# Designing a minibinder for an Arc family DNA-binding protein

The target is an Arc family DNA-binding protein from Enterobacterales.

Target sequence: MKGASLIAPLGVRIPDELKEKIQAQAKAHGRSMNAEIVHILEESLSGVNSQSSRNYEKEIESLNVEIQTLNEYINLQKRYYELAEEQISLLKAHIKSSTGFDVQEYFDKVIAEKNKKPT

Starting binder: DKKKIILMKIIKNLLELKELVDEAAEVDKKANATTSVKKKSKGLKKLIKINKKIQKVQAKIAKLQKKLQ

Predicted structure:
């Protein structure tokens, strides 16, 4: 490949408004106007912008599949949450009937004490 | 005396289990209400972590119940 010093200039007419946009973008990127133009053309012609757009679409699709998988897993786990609530209810009732200790009253006192503490 | 100590440990773990189940319900409600894919994914991953904690607390309660027998 030949070095940049062997490249002849290309005479191109660019509207002033577009020229100003390119110049502002070049300044933001810390590049000369010539380097910015070459960079933009290289990205456009190589399909980097198309590849980046395609990569975002693939990433969104992958996230949607992950969410679907997580939802299926969580739906299967919802039965376990219901069983845990039943276990809590049964144990509260059993402890009260066998020992006289009111577990729900204890819970309410502990929760109330927690709400008094500053965060 | 030993049985009372074990019973109180069961009651404290039962409170933790209730708090975890309530937290899971709140996180699930928020995850299902959002239209943000990113926020939904974060919420569902949090639900998985809470479920692992629930399983650990349930195992502790089962161990303590066995000690009362």
């Amino acid at each position: 490949m030949k070095g940049a010093s062997l490249i002849a200039p290309l005479g191109v007419r660019i509207p002033d408004e577009l020229k100003e946009k390119i110049q502002a973008q070049a300044k933001a990127h810390g590049r000369s106007m010539n380097a910015e133009i070459v960079h933009i053309l290289e990205e456009s012609l190589s399909g980097v912008n198309s590849q980046s757009s395609r990569n975002y679409e693939k990433e969104i699709e992958s996230l949607n599949v992950e969410i679907q998988t997580l939802n299926e897993y969580i739906n299967l786990q919802k039965r376990y949450y219901e069983l845990a609530e039943e276990q809590i209810s049964l144990l509260k009732a059993h402890i009260k009937s066998s020992t006289g200790f009111d577990v729900q009253e204890y819970f309410d006192k502990v929760i109330a004490e927690k709400n008094k503490k500053p965060t | 005396d030993k049985k009372k100590i074990i019973l109180m440990k069961i009651i404290k773990n039962l409170l933790e289990l209730k708090e975890l189940v309530d937290e899971a319900a709140e996180v699930d409600k928020k995850a299902n209400a959002t239209t943000s894919v990113k926020k939904k994914s974060k919420g569902l991953k949090k639900l998985i972590k809470i479920n692992k904690k629930i399983q650990k607390v349930q195992a502790k309660i089962a161990k303590l119940q066995k000690k009362l027998q």

All structures and binding effects here are computed estimates that only experiments could confirm.

## Hydrophobic contacts on both binder helices

Problem: What does M8I/L15R/K40S/L44N do to the starting binder? Its Met8 grazes target Phe101 and Tyr106, Leu15 rests on target Phe107 and Val110, Lys40 on target Ile67, and Leu44 on target Leu70 and Ile74.

Solution: The variant is predicted to be strongly deleterious and cannot be placed reliably on the target. Putting charged or polar groups where two leucines met nonpolar surfaces is a likely cause, though no mutation is isolated.

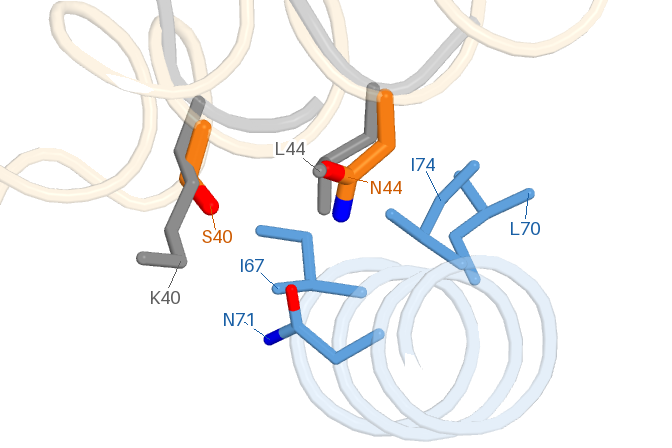
L44N and K40S, laid onto the earlier pose near target Ile67, Leu70 and Ile74, with old side chains gray, new ones orange and target residues blue. Here and below, any dashes link polar atoms that lie close in one sampled model; only those that persist from model to model count as bonds in the text.

Problem: Binder Ile11 sits among target Ile95, Phe101, Val103 and Tyr106, while binder Val37 meets target Leu63 and Ile67. How does I11P/V37I fare?

Solution: It outperforms the start in silico and becomes the running best. Both positions keep their partners, and binder Ile10 and Leu15 gain target Ile95 and Tyr106, respectively. Proline usually strains a helix but may adjust its fit here, or the larger Ile37 may supply the benefit.

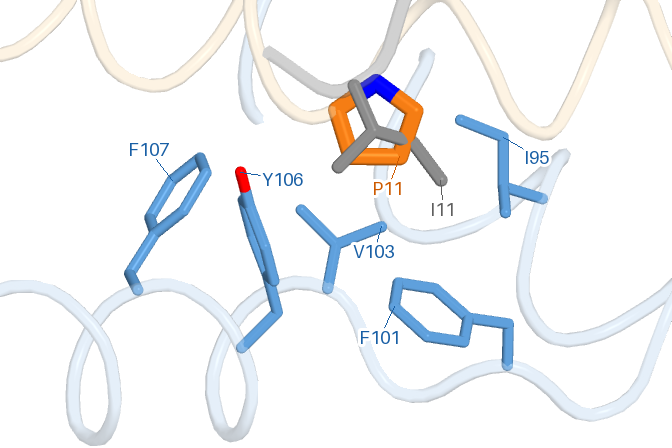
I11P among target Ile95, Phe101, Val103 and Tyr106.

Problem: Binder Lys12 only brushes target Tyr106. What follows from K12L?

Solution: This variant underperforms the running best by a wide margin in silico. No dependable binding pose emerges, and the faint original contact does not explain so large an effect.

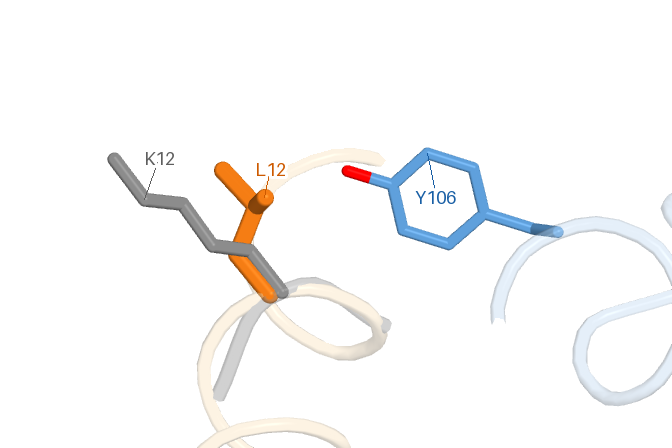
K12L beside target Tyr106.

Problem: On the binder's second helix, Leu44 now touches target Ile67 and Leu70, and Leu47 touches target Ile74. What is the effect of L44V/L47R?

Solution: The pair is predicted to be deleterious, and its placement is uncertain. Valine is shorter than leucine and less suited to a helix, while arginine brings charge to a nonpolar contact; either could be responsible.

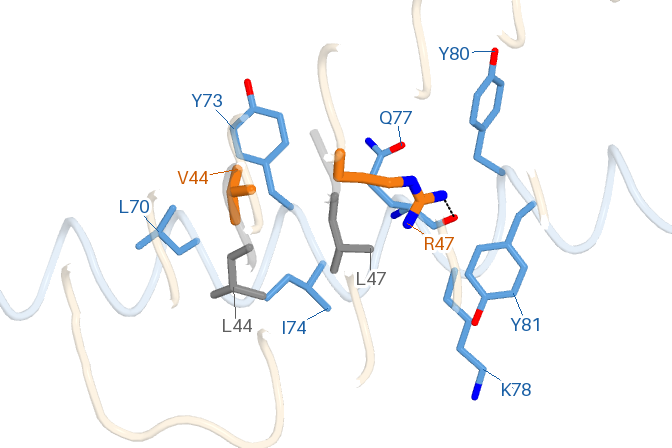
L44V and L47R near target Leu70, Tyr73, Ile74 and Gln77.

## Around target Tyr81 and along its helix

Problem: Binder Ile54, also on the second helix, leans against target Tyr81. How does I54M compare?

Solution: It greatly outperforms the running best in silico and is carried forward. Met54 stays on target Tyr81, which binder Val21 and Ala25 now join, and Val21 also reaches target Ala84. Binder Ser41 and Leu44 lose some packing, and binder Lys45 loses its salt bridge to target Glu66. Flexible, unbranched methionine may let both helices settle around the tyrosine ring, outweighing those losses.

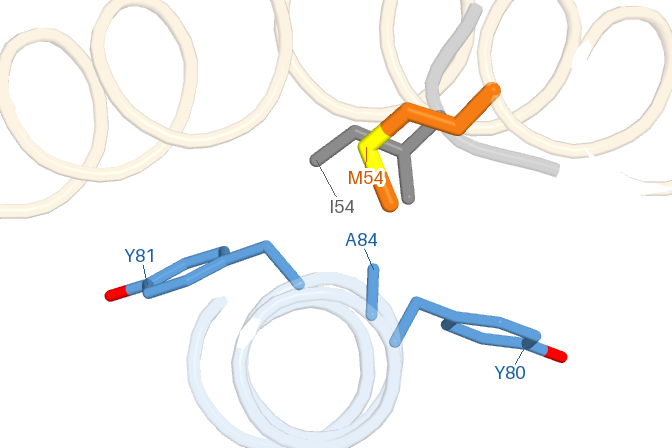
I54M with target Tyr80, Tyr81 and Ala84.

Problem: What happens with L7I/K12Y/I37D/L47I? Binder Leu7 contacts target Thr99, Lys12 skims target Tyr106, Ile37 lies against target Leu63, Glu66, Ile67 and Leu70, and Leu47 meets target Gln77.

Solution: The combination is predicted to be highly deleterious, with no trustworthy pose. Binder Asp37 would put negative charge on a greasy patch beside a glutamate. However, position 12 has already proved sensitive, so the blame cannot be assigned.

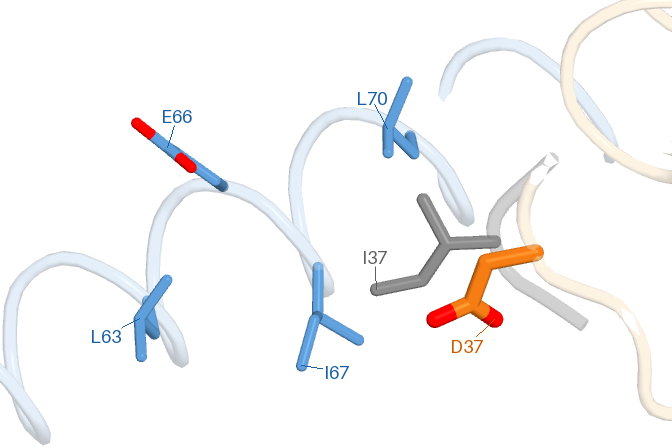
I37D facing target Leu63, Glu66, Ile67 and Leu70.

Problem: Leu17, on the binder's first helix, fits against target Ala84 and Ile88. What does L17W do?

Solution: It underperforms in silico. Tryptophan keeps both partners, adds target Tyr81 and hydrogen-bonds to target Glu85, and the second helix gains contacts too. Yet binder Val21 loses target Ala84 and Glu85, and binder Leu14 loses target Leu91. The ring seems to make its contacts at its neighbors' expense.

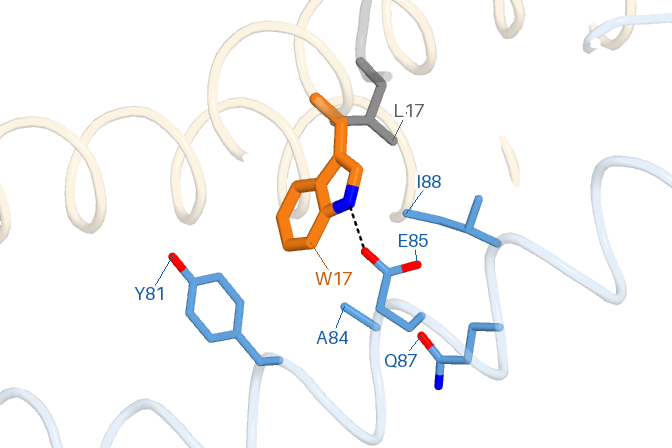
L17W near target Tyr81, Ala84, Glu85 and Ile88.

Problem: Binder Lys18 lies on target Phe107, and binder Val21 nestles among target Tyr81, Ala84 and Glu85. Where does K18D/V21N stand against the running best?

Solution: It underperforms badly in silico. Asp18 still meets target Phe107, but Asn21 trades target Tyr81 and Ala84 for Ile88, and binder Leu17 also loses Ala84. Short polar side chains probably substitute poorly for valine and for lysine's hydrocarbon stem.

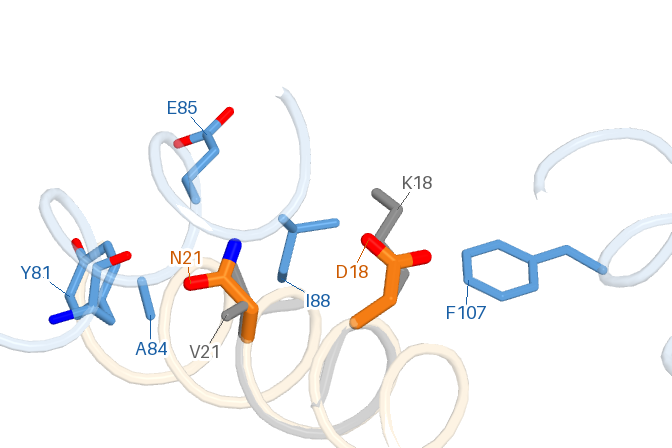
K18D and V21N with target Tyr81, Glu85, Ile88 and Phe107.

Problem: V21Q/A31W replaces the same binder valine along with Ala31, which scarcely reaches target Ile74. What is the result?

Solution: These mutations are predicted to be strongly deleterious. Gln21 keeps target Tyr81 and Glu85 but not Ala84. Trp31 covers target Leu70, Asn71 and Ile74, exactly the partners binder Lys40 loses. Polarity at 21, displacement of the lysine, or both may be costly.

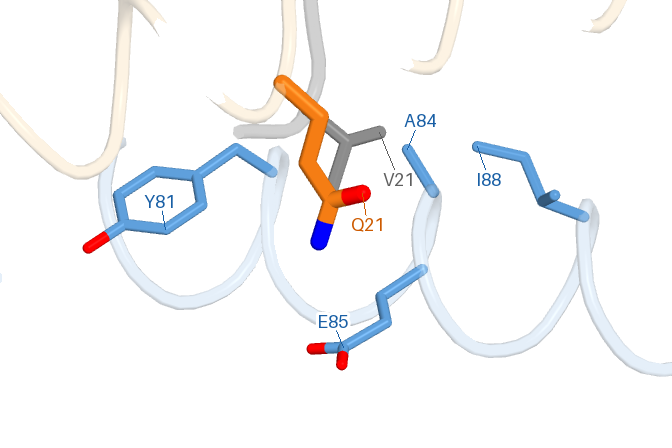
V21Q beside target Tyr81, Ala84 and Glu85.

## From target Gln77 to Phe107

Problem: Binder Leu14 touches target Ile88, Leu91 and Phe107, and binder Leu15 touches target Tyr106, Phe107 and Val110. How does L14M/L15W perform?

Solution: The change is predicted to be neutral and is not kept. Met14 adds target Lys92 and Val103, while Trp15 exchanges target Tyr106 for Ile111. This surface appears to accept other large hydrophobic residues without rewarding them.

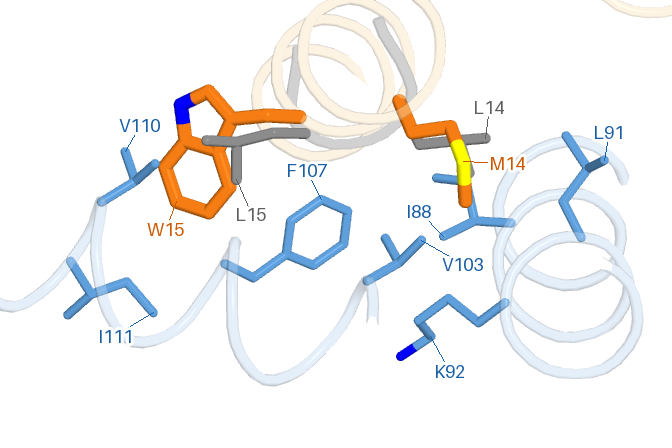
L14M and L15W against target Ile88, Leu91, Phe107 and Val110.

Problem: Binder Asn51 hydrogen-bonds to the side chain and backbone of target Gln77 and rests on target Tyr80. What comes of N51M?

Solution: In silico, it underperforms the running best. Methionine touches target Ile74 and Gln77 without those hydrogen bonds, and binder Lys40 and Ile48 lose packing. The amide probably helps hold the second helix in register.

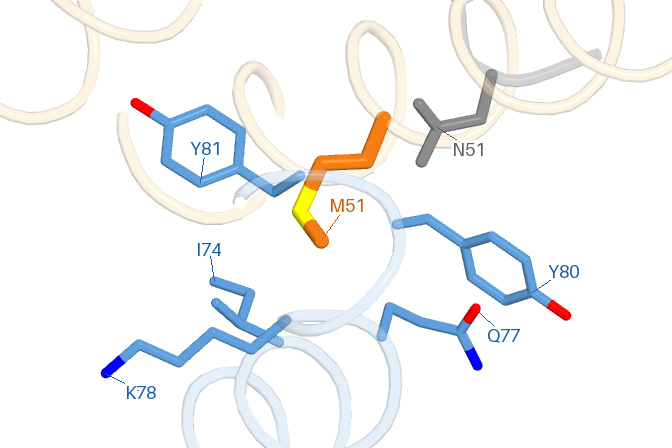
N51M near target Ile74, Gln77 and Tyr80.

Problem: Back at binder Leu17, against target Ala84 and Ile88, what does L17F bring?

Solution: It is predicted to be severely deleterious. Phenylalanine retains both partners and binder Gln55 and Gln58 gain target Tyr80, but binder Asp22 approaches the like-charged target Glu85, and binder Asn51 loses its bond to the target backbone. A rigid ring here may shift the whole interface. Size alone is no explanation, since tryptophan costs less.

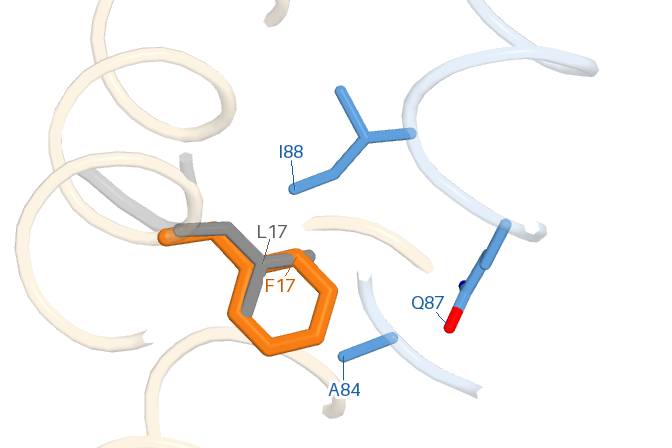
L17F with target Ala84, Gln87 and Ile88.

Problem: Near the binder's C-terminus, Gln65 contacts target Leu91. How does Q65E turn out?

Solution: It performs on a par with the running best in silico and is set aside. Glu65 makes only glancing contact with the leucine, suggesting that this peripheral interaction contributes little.

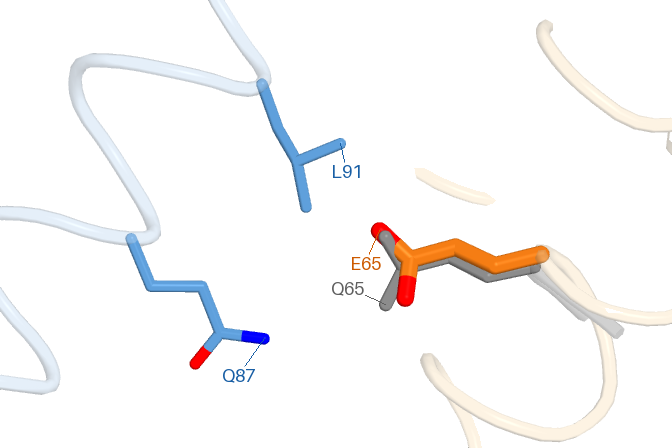
Q65E near target Gln87 and Leu91.

## The target's Tyr106 patch and the stretch from Glu66 to Tyr81

Problem: What does K4A/I5R/P11I/D28R do? Binder Lys4 and Ile5 have no lasting target contact, Pro11 sits among target Ile95, Phe101, Val103 and Tyr106, and Asp28 both touches and hydrogen-bonds to target Tyr81.

Solution: The variant underperforms sharply in silico, leaving its pose unresolved. The starting binder accommodates Ile11, so suspicion falls more on the other mutations, perhaps the long arginine at 28, although none is tested alone.

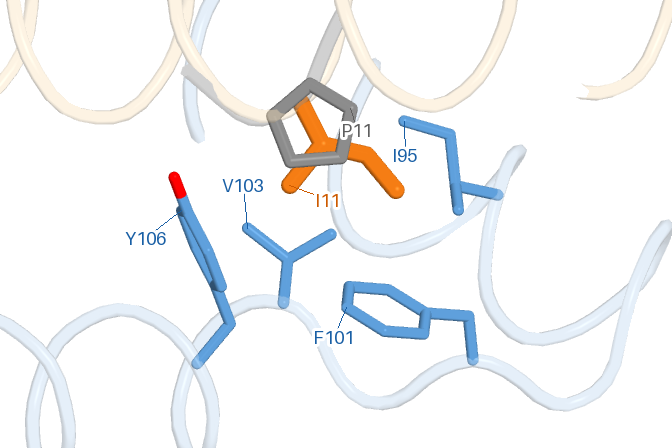
P11I, laid onto the earlier pose, among target Ile95, Phe101, Val103 and Tyr106.

Problem: Binder Ser41 just reaches target Leu70, and binder Leu47 lies on target Gln77. What is the effect of S41E/L47I?

Solution: The pair is predicted to be neutral, so the running best stands. Ile47 keeps its partner, and binder Met54 gains target Ala84. Glu41 settles onto target Leu70 but close to target Glu66, so added packing and charge repulsion may cancel.

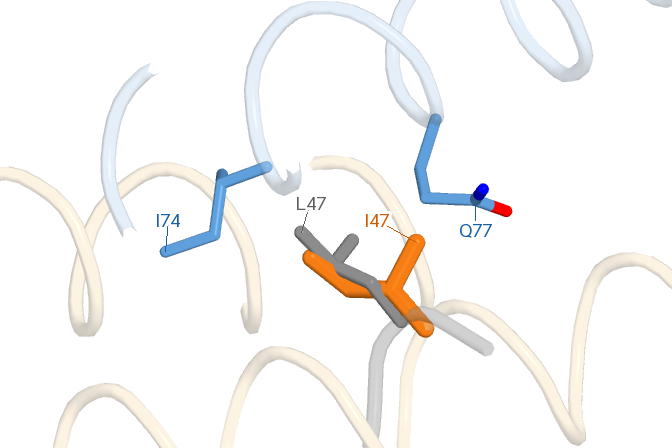
L47I beside target Ile74 and Gln77.

Problem: How does P11V/K12Q/E19L/S41W fare? Binder Pro11 occupies the target patch of Ile95, Phe101, Val103 and Tyr106, Lys12 brushes target Tyr106, Glu19 forms a salt bridge with target Lys114, and Ser41 grazes target Leu70.

Solution: The set is predicted to be beneficial and gives the new running best. Trp41 lies on target Leu70 and hydrogen-bonds to target Glu66. Val11 gives up target Ile95, which binder Leu7 picks up, and binder Met8 replaces Leu15 on target Tyr106. Gln12 remains marginal, and Leu19 forfeits the salt bridge. Tryptophan's nonpolar ring and NH donor plausibly suit its mixed surroundings, but credit belongs to the group.

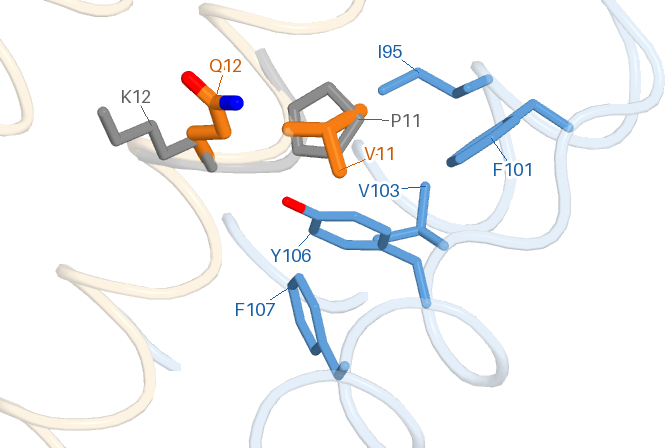
P11V and K12Q near target Ile95, Phe101, Val103 and Tyr106.

Problem: Binder Asp28 contacts target Lys78 and hydrogen-bonds to target Tyr81, while binder Asn32 skims target Asn71 and Ile74. What follows from D28S/N32L?

Solution: Predicted to be neutral, the variant is not adopted. Ser28 preserves the contacts and the hydrogen bond, so negative charge seems unnecessary there. Leu32 sits more snugly on its two partners without evident net gain.

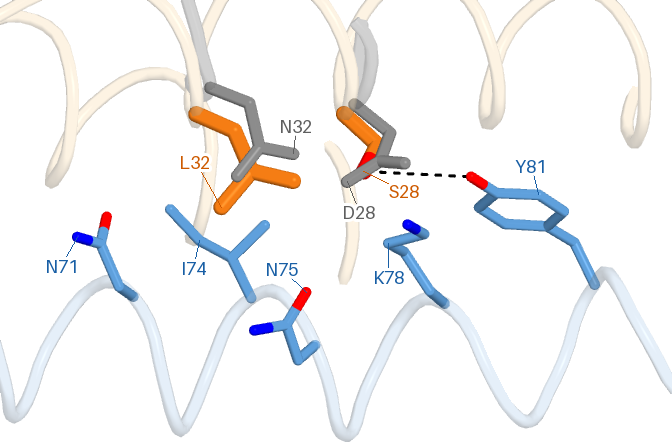
D28S and N32L with target Asn71, Ile74, Lys78 and Tyr81.

## The whole interface

The best design overall carries I11V/K12Q/E19L/V37I/S41W/I54M. It far outperforms the start in silico, and its interface is predicted with confidence.

Final binder: DKKKIILMKIVQNLLELKLLVDEAAEVDKKANATTSIKKKWKGLKKLIKINKKMQKVQAKIAKLQKKLQ

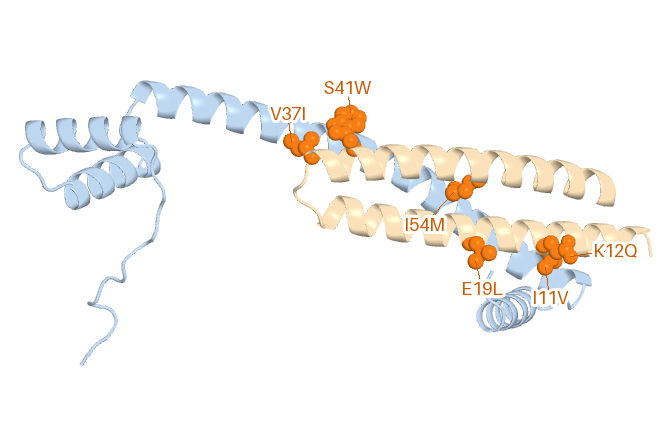
The final complex, with the target pale blue, the binder pale orange and side chains that differ from the start as orange spheres.

The predictions favor a hydrophobic stripe along the binder's first helix. Leu7, Met8 and a compact residue at 11 cover the target surface from Ile95 to Tyr106, while large nonpolar residues at 14 and 15 meet target Phe107. Leucine at 17 and valine at 21 suit the surface around target Ala84. The clearest single gain is methionine at binder position 54, with binder Val21, Ala24, Ala25 and a small hydrogen-bonding residue at 28 also gathered around target Tyr81.

On the second helix, the models favor aliphatic side chains at 37, 44 and 47, Asn51 bonded to target Gln77 and, less certainly, Trp41 beside target Glu66 and Leu70. Binder Lys40 and Gln58 add hydrogen bonds to target Asn71 and Gln87, respectively.

The predictions argue against aromatic rings at binder position 17, leucine at 12 and methionine at 51. Combined mutations also cast doubt on polar residues at 21 and on new charges within the hydrophobic stripes. Extra contacts offer little predicted benefit when they unsettle the packing around target Tyr81 and Ala84 or the hydrogen bonds to target Gln77.